The binder, an antibody Fv, covered a surface of a BRCT domain-containing protein from a Dehalococcoidia bacterium that comprised a helix, the loop leading into it and a neighbouring lysine-rich stretch.

Target sequence: MAEKVETEKLPLAGKEFVITGRLESLSRQEAEEKIKALGGTAKDNVTKKTTYLVRGADPGGTKLVKAQELGTPQIDEKELLRILEGKS

Starting design: VH: QVQLVQSGGEVKKPGASVKVSCKASGYDFEDAVISWVRQAPGQGLEWMGWILPFNGKTNYEQKFQGRVTMTTDTSTGTAYMELRSLTSDDTAVYYCARFELGGDYGEPTVALDVWGQGTTVTVSS VL: DIQLTQSPDSLAVSLGERATINCKSSQSLSDSDEGKSALAWYQQKPGQPPKLLIYWASTRASGVPDRFSGSGSGTDFTLTISSLQAEDVAVYYCQQLYDVSLTFGGGTKVDIK

Here is the predicted structure of the unmutated complex.
């Protein structure tokens, strides 16, 4: 029997992130690695499954439009950092 | 194969309304925006608005705001565009076209990649 | 609203020669994530719906012949038909997909000289 219960208890289990623009405190790759370490996933494109669009500086217009169309919640870098530190 | 098949042409009098249908097949209807574009005789393409079947959200071009209603029926995979208070200036071919939202990874196709055959609406007294 | 201006309104080109169509946007269409401009080109033959040729300013859609190419970024874009064929007689439209309003250029009619 797999240890699926431990994976499902991770803070970001089932959460899917897409990052747009540049983050000030860390690189996009670093943010994605931290999301993965907490059980979440990071994808390139906004879809019906996206939990959060993370807005950095100079965000891509087409990802913003998709988030608006889909009703995807948007968070900024400060909110992301709180989530990654466990202070959601 | 992805297809958009539209309802047949219509002749209307000024002041009437028209409702054009667009039946989608070959893809998950909720995975794409449906845009409506019209073309008056001898004129260019004019974007009217879009609807996302996933949540029913719409965005209408300002000139049509208040006269147009876009809806979908996800059970049949059909989009509808209703234009009210018709005048002779509304005589045009009306197209539906797909803007696919794309998958999780890679470069999305940012374009209207599949078009319906068009529906001619003639408004005459 | 983003405005697109196409030029010329029409042109006549001999078979096998180059046709060049311009599209200018009232504001930048560059997407910072993709490093590309959200601009598409369409071909429309008489009595037919438009057909996608180019997206992201320079990416050819599937099945589009190599003689069609797009270039430009930001506000200034070009569609080039390197060797005009008889079947290329059509009206060509640019379209911006940068914001929620998907506006078109006015069109450019291409004919055989």

Residues are numbered sequentially along each chain, not by an antibody scheme. Binder residues are marked VH or VL, and all others belong to the target. At the start, CDR-H2 lay against the end of the helix at E69 and L70, CDR-H3 ran along K43 to N45, and CDR-L1 met the beginning of the helix and nearby T20 and R28.

All structures and changes in binding described here were predicted, and none was measured. Each trial was built on and compared with the best design so far, called the reference.

In trial 1, the variant with VH V33→T and VH F54→Y was predicted to bind more tightly than the starting design. The threonine, like the valine, only grazed E69, and the tyrosine rested on K48 and L70 as the phenylalanine had. Each mutation added a hydroxyl near a charged residue, but the unchanged contacts did not explain the gain. Both were carried forward.

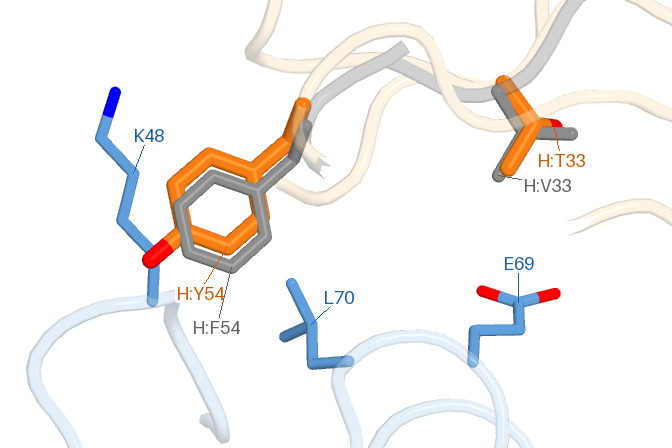
VH V33→T and VH F54→Y near K48, E69 and L70, with old side chains in gray, new ones in orange and target residues in blue. These views use one predicted model apiece and draw its polar contacts as dashes; a bond that most other predictions lack is treated as absent in the text.

Carrying VH Y54→L and VL D33→E in trial 2, the Fv was predicted to be a weaker binder than the reference. The leucine kept K48 but no longer reached L70. The glutamate preserved the salt bridges to R28 and K63 but stopped packing against K63, and neighbouring VL S32 shifted a hydrogen bond from the backbone of G60 to that of P59. Either the missing ring or the longer acid may have been responsible, and neither mutation was kept.

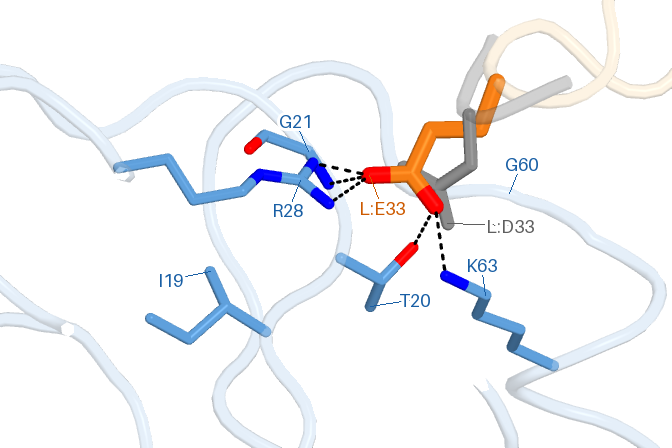
VL D33→E among target residues T20, G21, R28 and K63.

The computed outcome of VH L52→V and VH K57→R, in trial 3, was a gain in binding. The smaller valine stayed on E69 and let go of L70. The arginine kept the hydrogen bond to the Q68 backbone while lying against G71 instead of E69. VH N55 also gained a hydrogen bond to the L70 backbone, and VL V100 reached Q68, suggesting a better fit around the end of the helix. This variant became the reference.

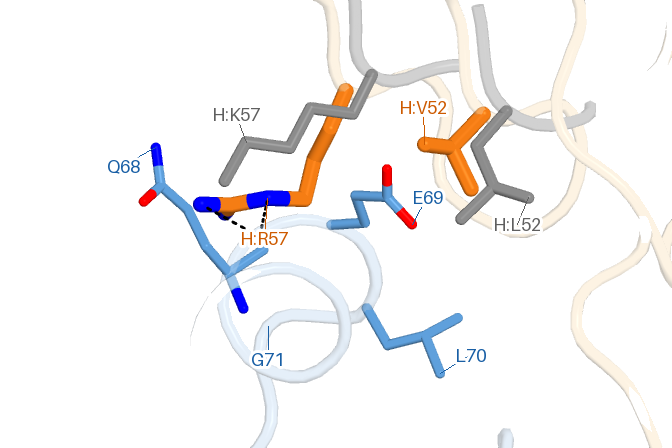
VH L52→V and VH K57→R beside target residues Q68 to G71.

In trial 4, the variant with VL D31→F and VL Y98→R was predicted to bind far less tightly than the reference. The aspartate had hydrogen-bonded to T62 and the backbone of G61 and T62, while the tyrosine had leaned on G61. The variant could not be placed reliably, so its contacts were unknown. Aspartate suits the exposed amides of a helix's first turn, and phenylalanine plausibly forfeited that match. The pair was discarded.

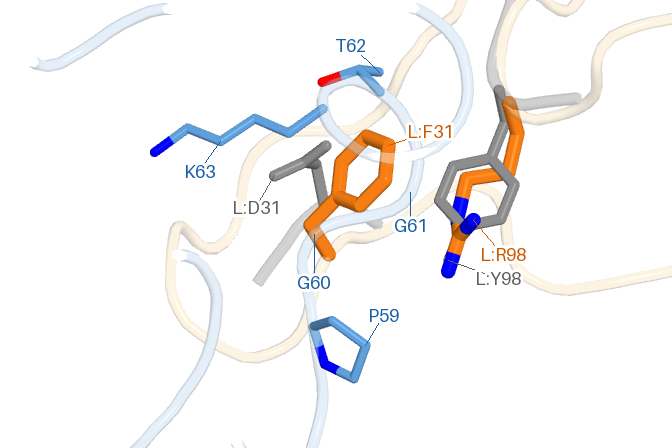
VL D31→F and VL Y98→R, laid onto the reference's pose beside target residues P59 to K63.

With VH D104→Q and VH Y105→Q in trial 5, the Fv was expected to be a weaker binder. The aspartate had formed salt bridges with K43 and K49, and the tyrosine had covered K43 and D44. VH Q104 only skimmed the surface, VH Q105 made no lasting contact, and the backbone hydrogen bonds from these positions disappeared. The charge, the ring or both probably held the loop in place. The reference stood.

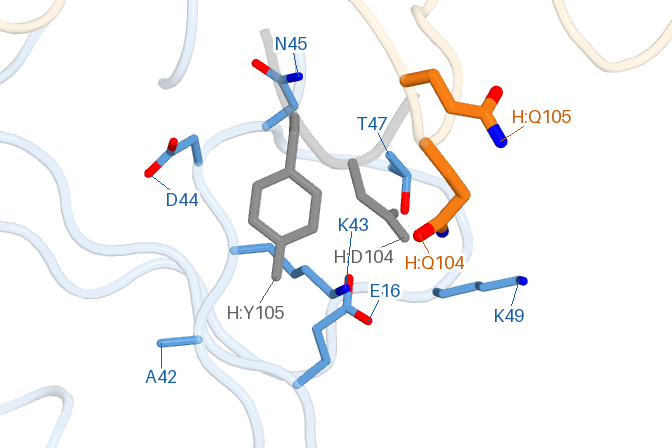
VH D104→Q and VH Y105→Q near target residues K43, D44, N45 and K49.

For VH L101→Y and VL D33→W, in trial 6, the modelled outcome was a loss of binding. The tyrosine spread over T47, K66 and L70 but gave up a backbone hydrogen bond to K66. The tryptophan lay against T20, G21 and R28 without the aspartate's hydrogen bonds or salt bridges. Added bulk apparently could not replace these polar contacts, even with new salt bridges from VH D28 and VH E30 to K48. Both mutations were dropped.

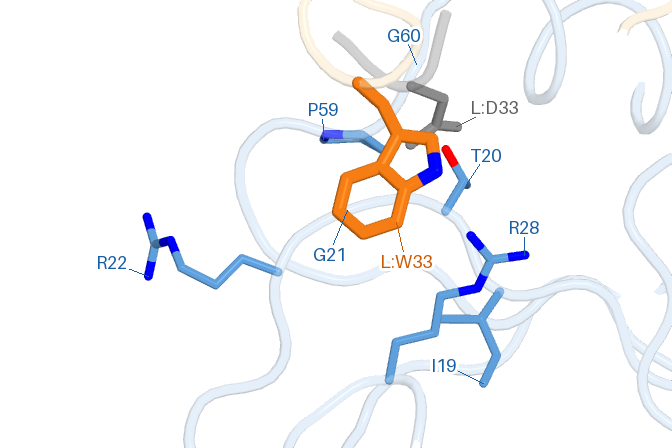
VL D33→W beside target residues T20, G21 and R28.

In trial 7, the complex with the VH R57→E and VL D33→E variant was predicted to be far weaker than that of the reference. No dependable structure emerged to show what became of the contacts. The VL mutation had also appeared in the milder loss of trial 2, which cast suspicion on placing an acid at VH 57, near E69, although the backgrounds differed. The reference was retained.

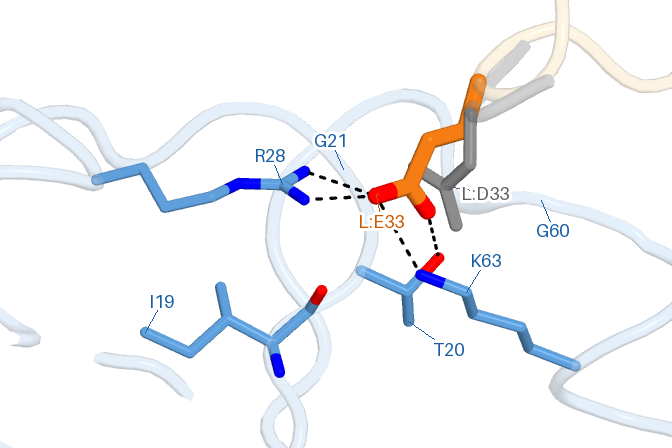
VL D33→E with target residues T20, R28, G60 and K63.

Carrying VH T33→V and VH G106→Y in trial 8, the Fv was computed to be a weaker binder. The restored valine still only brushed E69, the tyrosine kept the glycine's backbone hydrogen bond to N45, and VH Y105 gained a hydrogen bond to K43. These contacts did not account for the loss, and neither mutation was adopted.

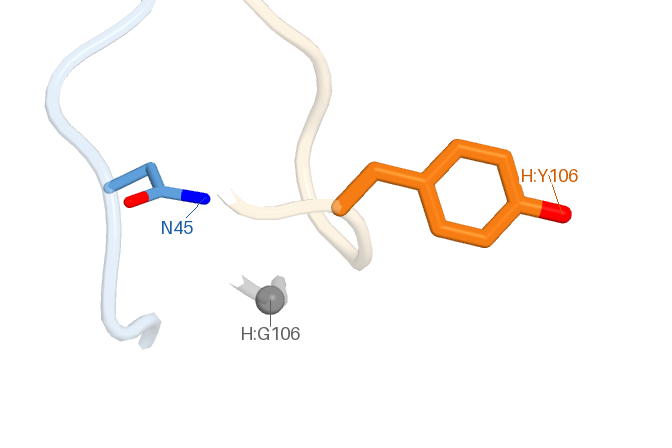
VH G106→Y next to target residue N45.

The predicted outcome of VH G102→T and VL L97→D, in trial 9, was a loss of binding. Both positions remained marginal, the first shifting from T47 toward K66 and the second staying near T62, while VH V110 gained packing on T62. The contacts offered no clear cause, though a stiffer loop or an unpaired charge could have been costly. The pair was set aside.

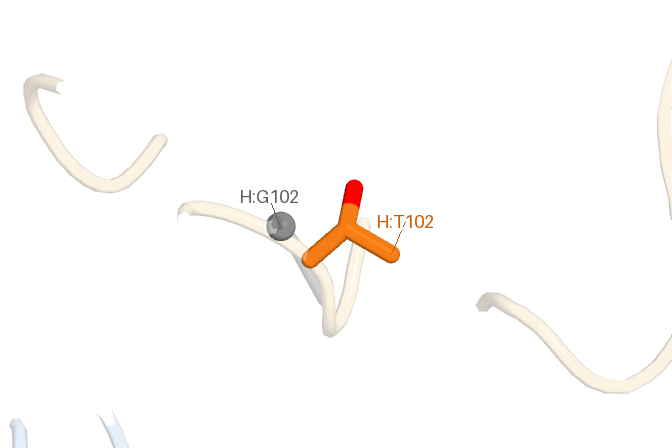
VH G102→T, with no target residue close enough to be drawn.

In trial 10, the variant with VH E30→Q and VH Y54→T was modelled as binding less tightly than the reference. The glutamine, like the glutamate, hardly met K48. The short threonine lost the ring's packing on K48 and L70, and the salt bridge from VH D31 to K48 also vanished. As in trial 2, removing the ring accompanied a loss, although reduced negative charge may have contributed. Neither mutation was kept.

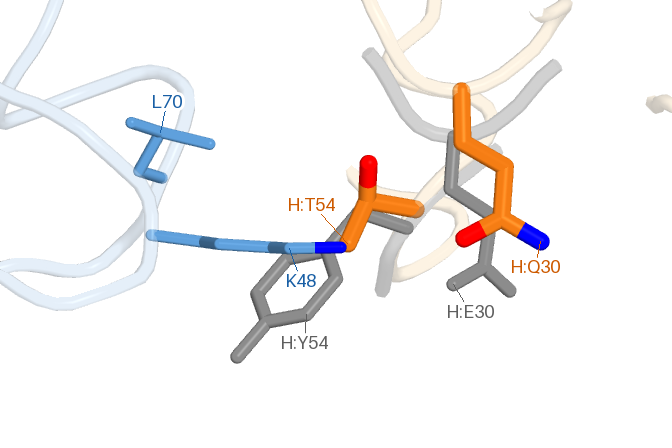
VH E30→Q and VH Y54→T near target residues K48 and L70.

Bearing VH F99→K and VL L102→F in trial 11, the Fv was predicted to be a stronger binder. VH F99 had scarcely reached E69, whereas the lysine formed a salt bridge with it. VL L102 had made no stable contact, whereas the phenylalanine settled on V65. VH T33 now also packed against E69, and the VH E30 backbone hydrogen-bonded to K48. An acid and a hydrophobic side chain on the helix each seemed to have found a suitable partner, and both mutations entered the reference.

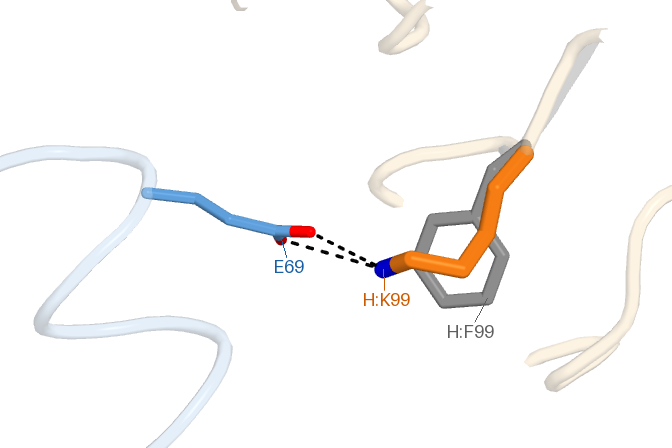
VH F99→K beside target residue E69.

For VH V52→N and VH D104→E, in trial 12, the computed outcome was no real change in binding. The asparagine exchanged packing on E69 for a hydrogen bond to its backbone. The glutamate traded a backbone hydrogen bond to N45 for packing on T47 and retained the salt bridges to K43 and K49. Together with trial 5, this suggested that charge mattered more than length at VH 104. The reference was unchanged.

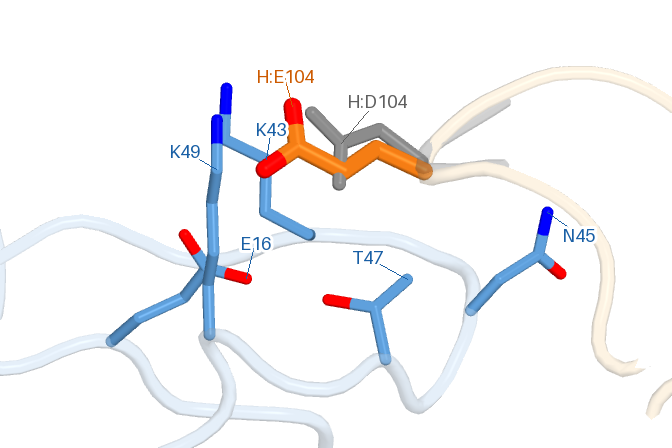
VH D104→E among target residues E16, K43, N45, T47 and K49.

In trial 13, the variant with VL D33→G and VL L97→K was predicted to bind far less tightly. Glycine abandoned the aspartate's network with T20, G21, R28 and K63. The lysine gained a salt bridge to E69, but VH T33 lost its packing there and VH D104 lost its salt bridge to K43. Another partner for the already paired E69 was apparently poor compensation, and the variant was rejected.

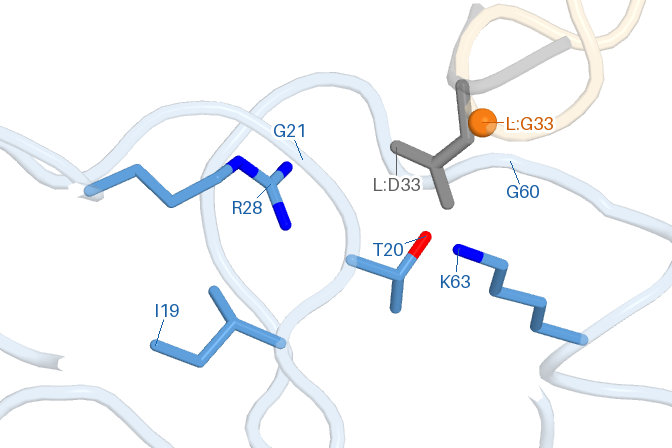
VL D33→G near target residues T20, G21, R28 and K63.

Carrying VH Y54→W and VH R57→Y in trial 14, the Fv was expected to bind much like the reference. Tryptophan covered K48 and L70 as tyrosine had. VH Y57 stayed on G71 without the hydrogen bond to Q68, while VH N55 lost its bond to L70 and VH T33 its packing on E69. This region seemed to tolerate large rings, but neither mutation was carried forward.

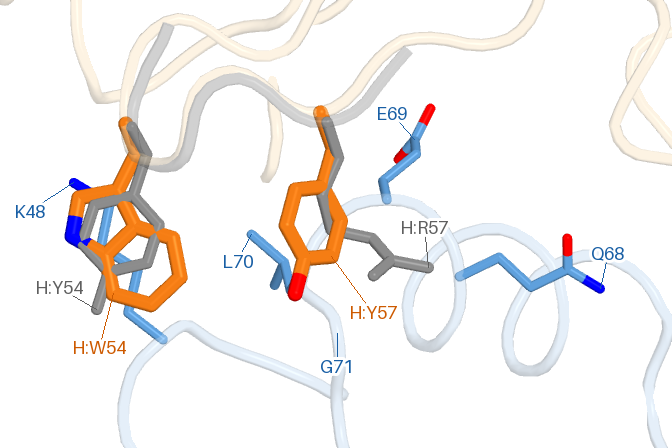
VH Y54→W and VH R57→Y with target residues K48 and Q68 to G71.

The modelled outcome of VL S32→D and VL D99→R, in trial 15, was essentially unchanged binding. The new aspartate lost the serine's hydrogen bonds to the backbone of D58 and G60, and VL 99 remained on the fringe of V65 despite its reversed charge. A hydrogen bond to the G61 backbone passed from VL D31 to VL Y98. Both mutated positions appeared permissive, and the reference stood.

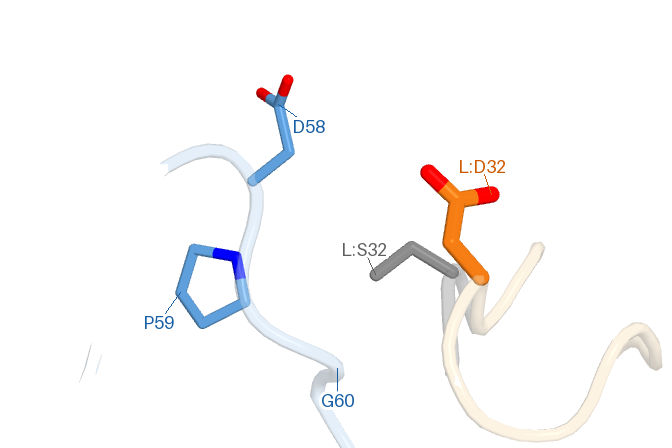
VL S32→D beside target residues D58, P59 and G60.

In trial 16, the variant with VH Y54→F and VL V100→R was predicted to bind about as tightly as the reference. Phenylalanine maintained the packing on K48 and L70, implying that the ring mattered more than its hydroxyl. The arginine kept the valine's contact with Q68 but not with V65. Neither mutation was adopted.

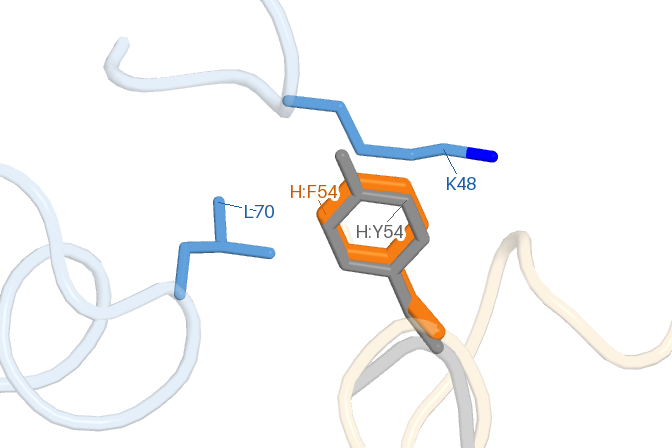
VH Y54→F against target residues K48 and L70.

The best design overall was that of trial 11, predicted to bind far more tightly than the start and with a confidently modelled interface. It carried VH V33→T, VH L52→V, VH F54→Y, VH K57→R, VH F99→K and VL L102→F.

Final design: VH: QVQLVQSGGEVKKPGASVKVSCKASGYDFEDATISWVRQAPGQGLEWMGWIVPYNGRTNYEQKFQGRVTMTTDTSTGTAYMELRSLTSDDTAVYYCARKELGGDYGEPTVALDVWGQGTTVTVSS VL: DIQLTQSPDSLAVSLGERATINCKSSQSLSDSDEGKSALAWYQQKPGQPPKLLIYWASTRASGVPDRFSGSGSGTDFTLTISSLQAEDVAVYYCQQLYDVSFTFGGGTKVDIK

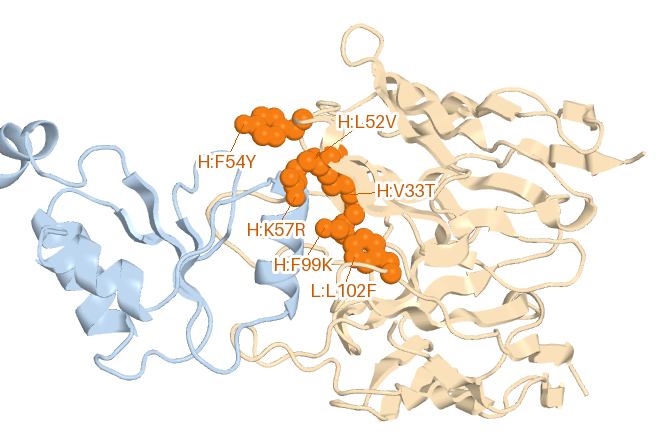
The whole final complex, with the target in pale blue, the binder in pale orange and side chains that differ from the start as orange spheres.

Because mutations always came in pairs, the preferences of single positions remained inferences. The predictions favored acids at the main polar anchors: aspartate at VL 33 for T20, R28 and K63, aspartate at VL 31 for the start of the helix, and either acid at VH 104 for K43 and K49, with VH Y105 alongside. They also favored an aromatic ring at VH 54 over K48 and L70, lysine at VH 99 facing E69 together with phenylalanine at VL 102 on V65, threonine at VH 33, a compact residue at VH 52, and arginine or tyrosine at VH 57. They weighed against replacing the VL anchor aspartates, neutralizing VH 104, removing the ring at VH 54, placing acids at VH 57 or VL 97, and enlarging the glycines at VH 102 and VH 106.